Engineer: Our nanobody covers a patch of strands and loops, plus one helix residue, on a Transcobalamin-like C-terminal domain-containing protein from Floricoccus.

The target is: MKKKITLTLSLFLVISLVACSNKKSEPDKHKEETGKVNLTVKFDEKNTKEFKDIPINADSTVITVLREKVQVEESKGFITAIDGVKQDESANKFWLYKLNGEMANKGAGEQELKDGDKIYFELGSM

The starting binder, numbered sequentially rather than by an antibody scheme, is: DVQLVESGGGLVQPGGSLRLSCAASESISNLLLVAWYRQGPGEQRELVAVIFWNDYINYADSVKGRFTISRDNAKNMVYLLMSNLRPEDTAVYYCNRGREEPWGQGTQVTVSS

Predicted starting complex, target first:
């Protein structure tokens, strides 16, 4: 009887763990802080989110900082949606970012950060 | 500053082909994207094709299946192969980093029946 109950509980725990693990995405916060950055996400002319003084470390990238503050959907190496606001390929609108006022030179997953960086995302017309 | 210089335009008959070249002053592997735009007489500049750093490609609907964008990182070149050309493809063609000033001089493509 106890073994049967234990196996049943383990089965439910496995299902729960699989459901929980489908929501993986945790920035590495055990590293030494190397600075702070600002993040702005402009959804449209009336809706902008701003986040100031976000702590970063040596492993931080534009995408890791973005994921800490907003819901990010990705496909084919692109950010396809931020907080449910999707890109529009047929209208040639994509989630693009500027770093310190200049158009990004790298994908958000490859762009390392330093103290004082200013990150600005918007849904840009190509 | 990265400079992009267009070339390869010319006069071509309908149904013909032409390859445009976009030469970069720095390594194109350091660019987020390169895009081809065109501007016809009295028209605004419009996107034709874009290639991103990870080889993702998007085309304007008007050129899908006829145009092919590609890149050669070793030569610092982005190409636009235009096939089955039509009179409405007549325009000045520009390559750019995503509507960033300054624009190049462009290269004229004329499709004459």

Analyst: All structures and outcomes here are computed, and none has been checked by experiment. The binder's CDR1 meets the target loop around Asn105, CDR2 covers target Phe78, Glu89 and Phe94, and several binder residues surround the target's terminal Met126.

Engineer: What happens with L32T and F52L?

Analyst: Binder Leu32 rests on target Ala104, Asn105 and Lys106, and Phe52 on target Phe78 and Phe94. Predicted binding is far weaker, with no reliable pose. Smaller side chains may leave gaps, though neither substitution is isolated.

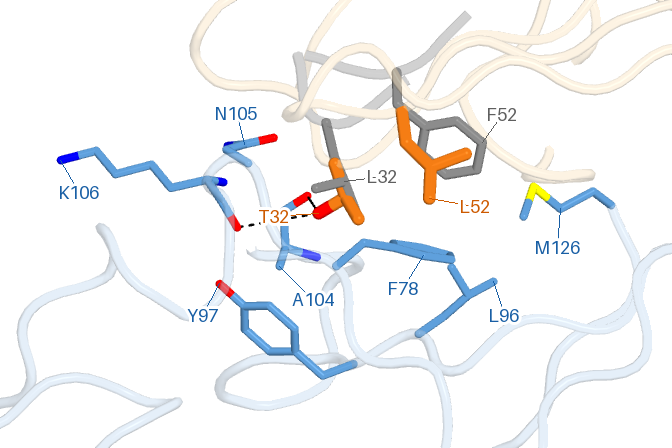
L32T and F52L near target Phe78 and Asn105, with old side chains gray, new ones orange and target residues blue. In every panel, a dashed line is a polar contact in that particular model; the discussion ignores those that don't recur across predictions.

Engineer: And W53F with N58L?

Analyst: Binder Trp53 touches target Phe78 and Gly107, while Asn58 hydrogen-bonds to target Asn92 and the Glu89 backbone. The variant is predicted to bind worse, and its placement is uncertain. The smaller ring or leucine's inability to form those bonds could be responsible.

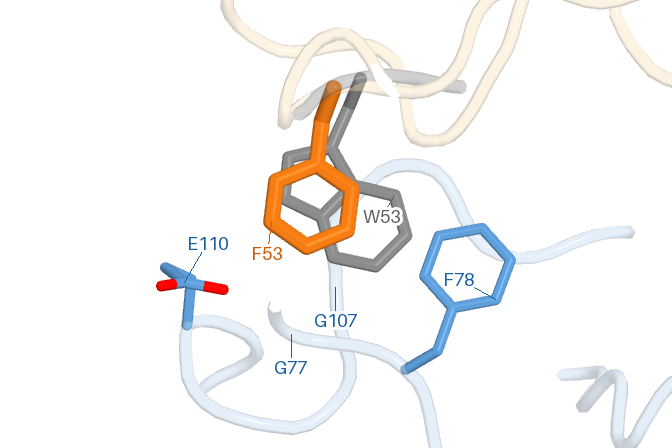
W53F beside target Phe78 and Gly107.

Engineer: How about L33H and Y56W?

Analyst: Binder Leu33 lies against target Met126, and Tyr56 touches target Phe78 and hydrogen-bonds to Glu89. Predicted binding is essentially unchanged, so the starting design remains the incumbent. His33 adds contact with target Met103, and Trp56 leans on target Phe78, Glu89 and Phe94, perhaps offsetting the lost bond.

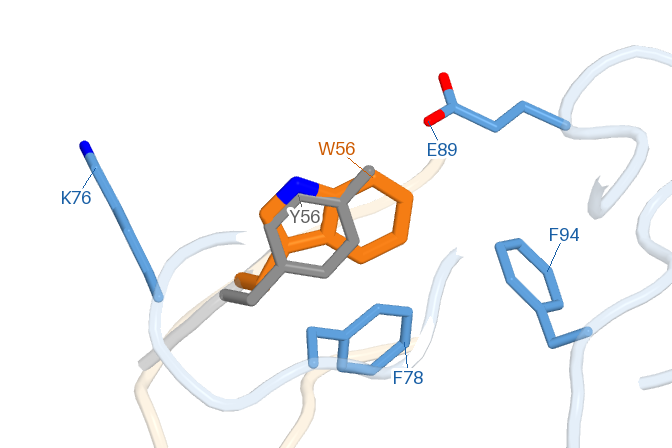
Y56W among target Phe78, Glu89 and Phe94.

Engineer: What about L32S, V50A and Y56T?

Analyst: Binder Leu32 meets the target's Asn105 loop, Val50 its Met126, and Tyr56 its Phe78 and Glu89. Together these substitutions are predicted to impair binding severely, leaving no dependable pose. Shrinking all three probably removes too much packing.

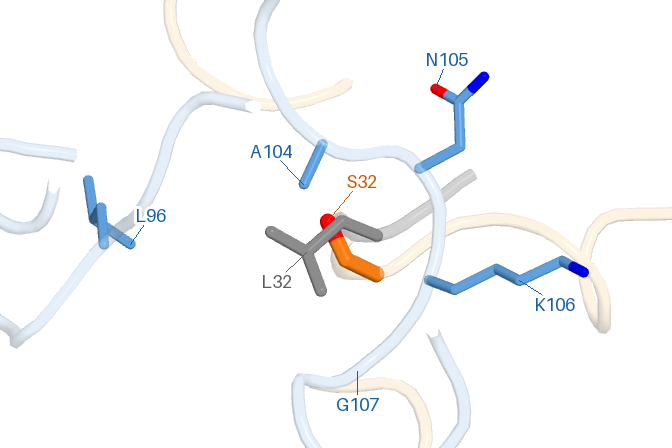
L32S next to target Ala104, Asn105 and Lys106.

Engineer: And F52N, Y56N and G98A?

Analyst: Both binder rings contact target Phe78, while Gly98 grazes target Met103 and Met126. This variant is predicted to bind far worse and cannot be placed with confidence. Small polar amides are probably poor replacements for rings on an aromatic patch.

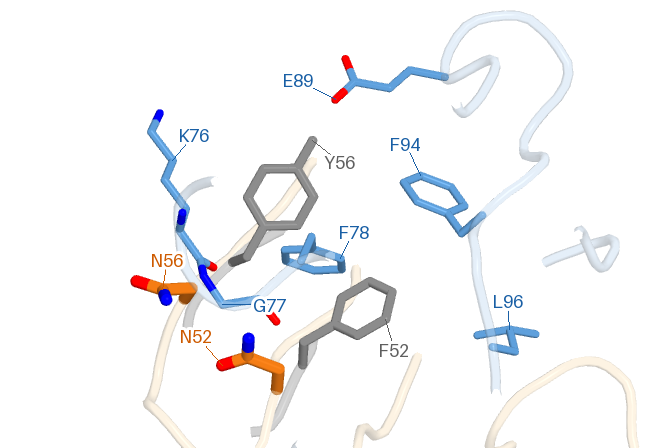
Y56N and F52N near target Phe78, Glu89 and Phe94.

Engineer: What does L33S do alone?

Analyst: It replaces a binder leucine resting on target Met126. Predicted binding is much stronger, and this becomes the incumbent. Ser33 hardly reaches that methionine, but binder Phe52 now contacts it. A small residue may let Met126 settle against the ring, which the bulkier histidine perhaps does not allow.

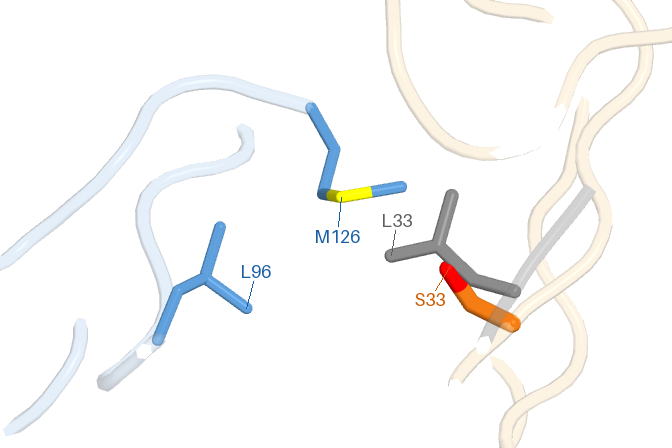
L33S beside target Leu96 and Met126.

Engineer: On that background, what about Y56F?

Analyst: Binder Tyr56 now hydrogen-bonds to both Gln87 and Glu89 of the target, besides touching Phe78. Removing its hydroxyl is predicted to impair binding greatly. Phe56 contacts target Phe78, Glu89 and Phe94 but forms neither bond, suggesting that the polar tip matters. Tryptophan's earlier tolerance comes alongside L33H, in a design without the Gln87 bond to lose.

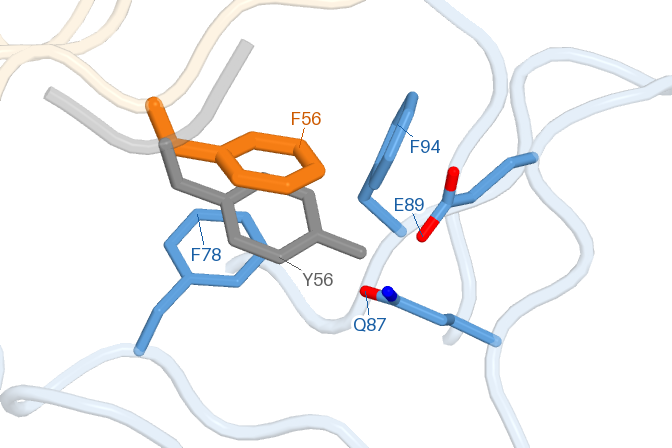
Y56F with target Phe78, Gln87 and Glu89.

Engineer: What about L32Q with G98W?

Analyst: Here binder Leu32 touches target Ala104, and Gly98 only brushes target Met126. The pair is predicted to improve binding and is carried forward. Gln32 hydrogen-bonds to the target backbone at Tyr97 and Ala104, while Trp98 covers target Met103, Ala104 and Met126. Binder Asn30 also gains a backbone bond to target Gly107. Both substitutions plausibly help, the amide satisfying backbone groups and the indole burying nonpolar surface.

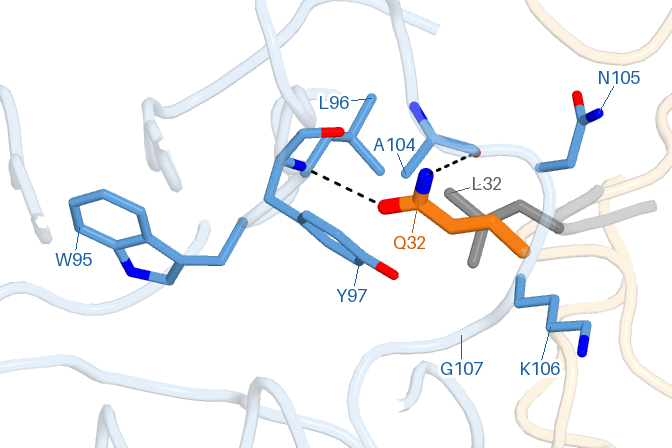
L32Q among target Tyr97, Ala104 and Asn105.

Engineer: And Q32L with W98A?

Analyst: Binder Gln32 holds those target backbone groups, and Trp98 spans the two target methionines. Predicted binding is weaker. Leu32 loses the side-chain hydrogen bonds, and Ala98 keeps only target Met126. Either loss could explain the decline.

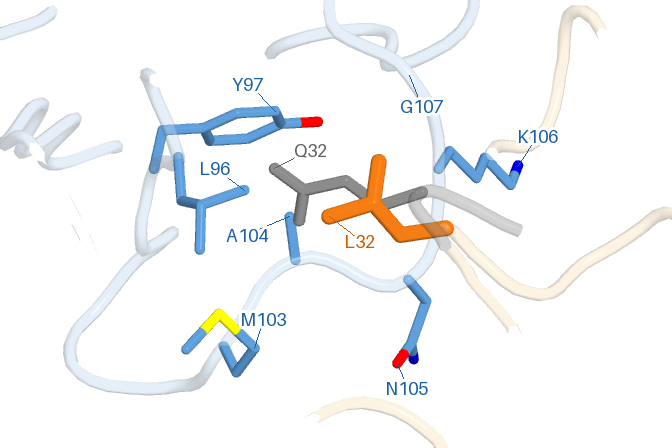
Q32L near target Tyr97 and Ala104.

Engineer: How do N54D, Y56I and E100W fare?

Analyst: Binder Asn54 bonds to the target's Lys76 backbone, Tyr56 to its Gln87 and Glu89, and Glu100 skims its Met103. The variant is predicted to bind much worse, without a trustworthy pose. Given Y56F, losing the tyrosine is a likely contributor.

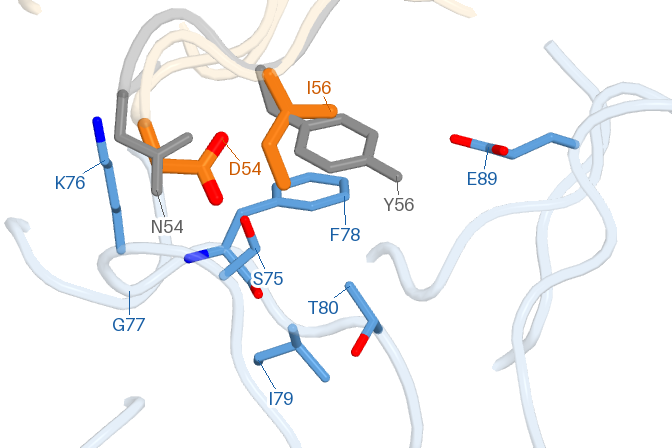
Y56I and N54D laid onto the incumbent's pose, near target Lys76, Phe78 and Glu89.

Engineer: What of N30S, L31F and Q32L in CDR1?

Analyst: Binder Asn30 engages target Gly107 and Glu110, Leu31 touches target Asn105, and Gln32 bonds to target Tyr97 and Ala104. Predicted binding is far weaker. Ser30 and Phe31 make only glancing contact, and Leu32 rests on the loop without glutamine's side-chain bonds. A looser hold on the target backbone probably outweighs binder Trp98's new bond to target Ser125.

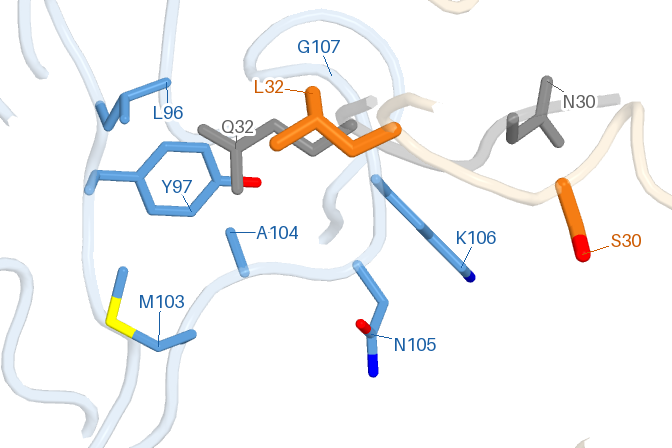
Q32L and N30S beside target Tyr97, Asn105 and Gly107.

Engineer: And L31F, N54L and R97Q?

Analyst: Binder Leu31 touches target Asn105, Arg97 hydrogen-bonds to it, and Asn54 bonds to the target's Lys76 backbone. This variant is predicted to bind better and becomes the incumbent. Leu54 lies against target Gly77, Phe31 and Gln97 scarcely reach the target, and binder Phe52 regains a contact with target Met126. With hydrogen bonds lost, the contacts do not readily explain the gain.

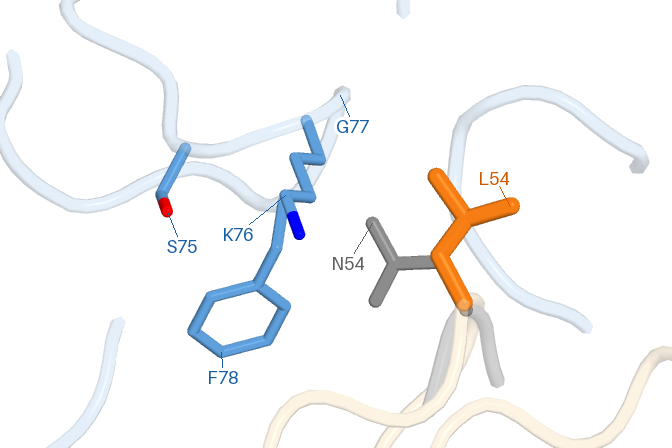
N54L next to target Lys76, Gly77 and Phe78.

Engineer: What does Y56K do?

Analyst: Binder Tyr56 sits against target Ser75 and Phe78, bonding to Gln87 and Glu89. The substitution is predicted to impair binding. Lys56 keeps the Phe78 contact and forms a salt bridge with target Glu89, but charge apparently cannot replace both ring and hydroxyl.

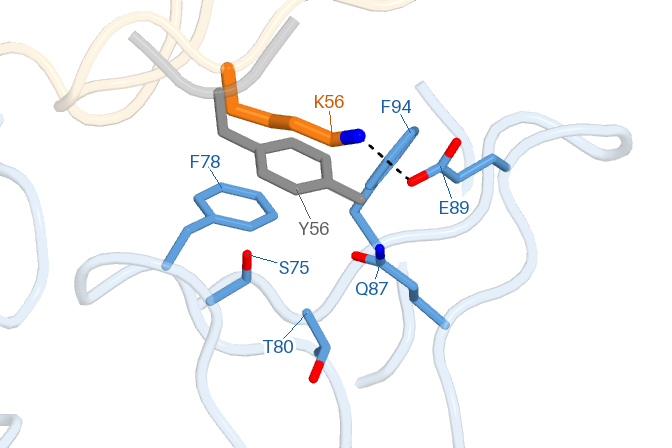
Y56K with target Phe78, Gln87 and Glu89.

Engineer: How about Q32W and N58Y?

Analyst: Binder Gln32 contacts target Leu96 and bonds to Tyr97 and Ala104, while Asn58 meets target Glu89 and Phe94. Predicted binding is weaker. Tyr58 preserves asparagine's contacts, but Trp32 trades glutamine's side-chain bonds for packing against target Phe78, Lys106 and Gly107, making it the likelier cause.

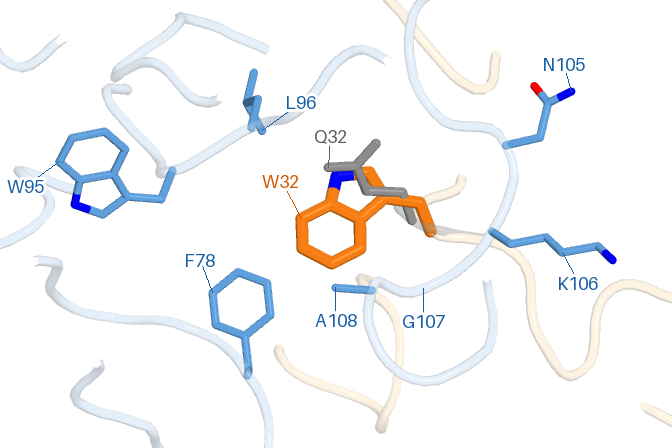
Q32W near target Phe78, Leu96 and Lys106.

Engineer: And Q32W by itself?

Analyst: Only the binder glutamine bonded to target Tyr97 and Ala104 changes. This too is predicted to bind worse, so Q32W suffices for a decline. The indole spreads over target Phe78, Leu96, Tyr97, Lys106 and Gly107, suggesting that hydrogen bonds matter more than bulk here.

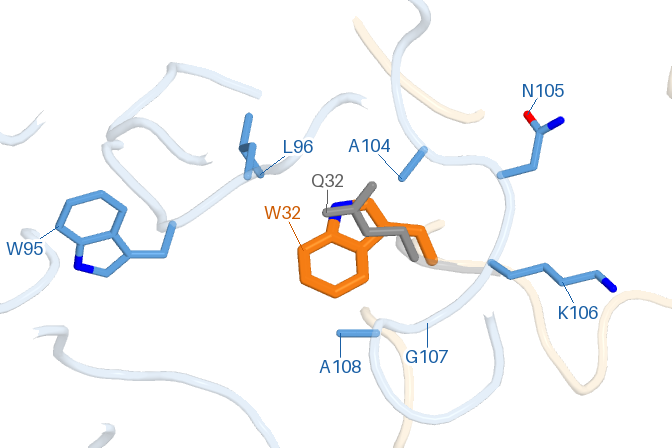
Q32W beside target Leu96, Ala104 and Gly107.

Engineer: What about Q32L with F52Y?

Analyst: Binder Gln32 makes those same bonds, and Phe52 nestles among target Phe78, Phe94 and Met126. Predicted binding is much weaker, and no credible pose emerges. Beyond losing the amide, the variant may push a hydroxyl into nonpolar surroundings, though F52Y is not isolated.

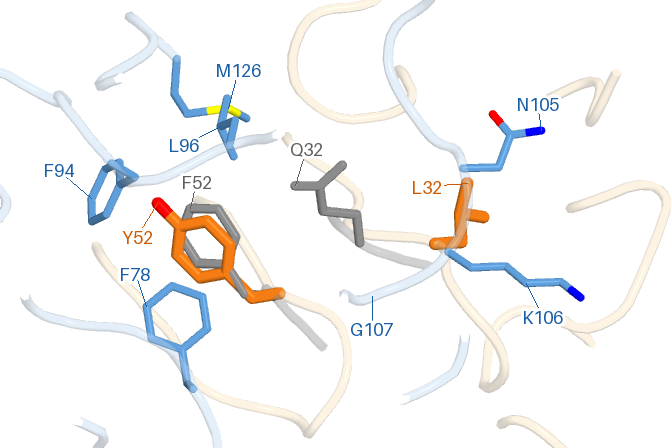
F52Y and Q32L laid onto the incumbent's pose, near target Phe78, Phe94, Asn105 and Met126.

Engineer: Which design is best overall?

Analyst: The one carrying L31F, L32Q, L33S, N54L, R97Q and G98W. It is predicted to bind far better than the start, with a confidently modelled interface.

Its sequence is: DVQLVESGGGLVQPGGSLRLSCAASESISNFQSVAWYRQGPGEQRELVAVIFWLDYINYADSVKGRFTISRDNAKNMVYLLMSNLRPEDTAVYYCNQWREEPWGQGTQVTVSS

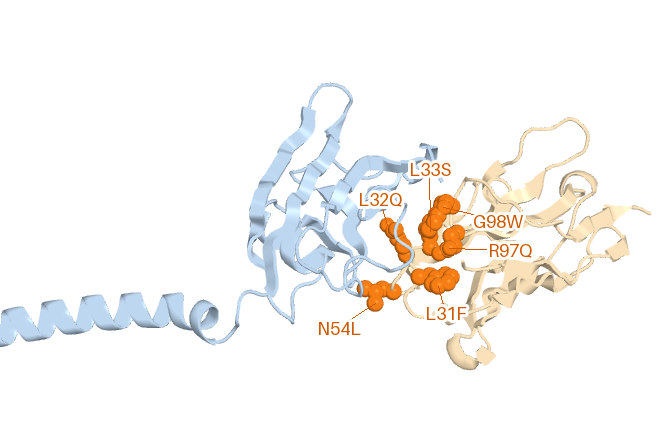
The final complex, with the target pale blue, the binder pale orange and side chains that differ from the start as orange spheres.

Engineer: So what does this target want from a binder?

Analyst: The predictions favor aromatic packing combined with well-placed hydrogen bonds. On the binder, that means phenylalanine at 52 against target Phe78, Phe94 and Met126, tyrosine at 56 reaching target Gln87 and Glu89, and glutamine at 32 bonding to the target backbone. They also favor a small serine at 33 beside target Met126. Tryptophan at 98 appears to suit the target's methionines, though it, like the substitutions at 31, 54 and 97, is only assessed in combination.

They argue against phenylalanine or lysine at 56, tryptophan at 32 and leucine at 33. Less directly, they discourage leucine at 32 and any of the tried replacements for binder Phe52.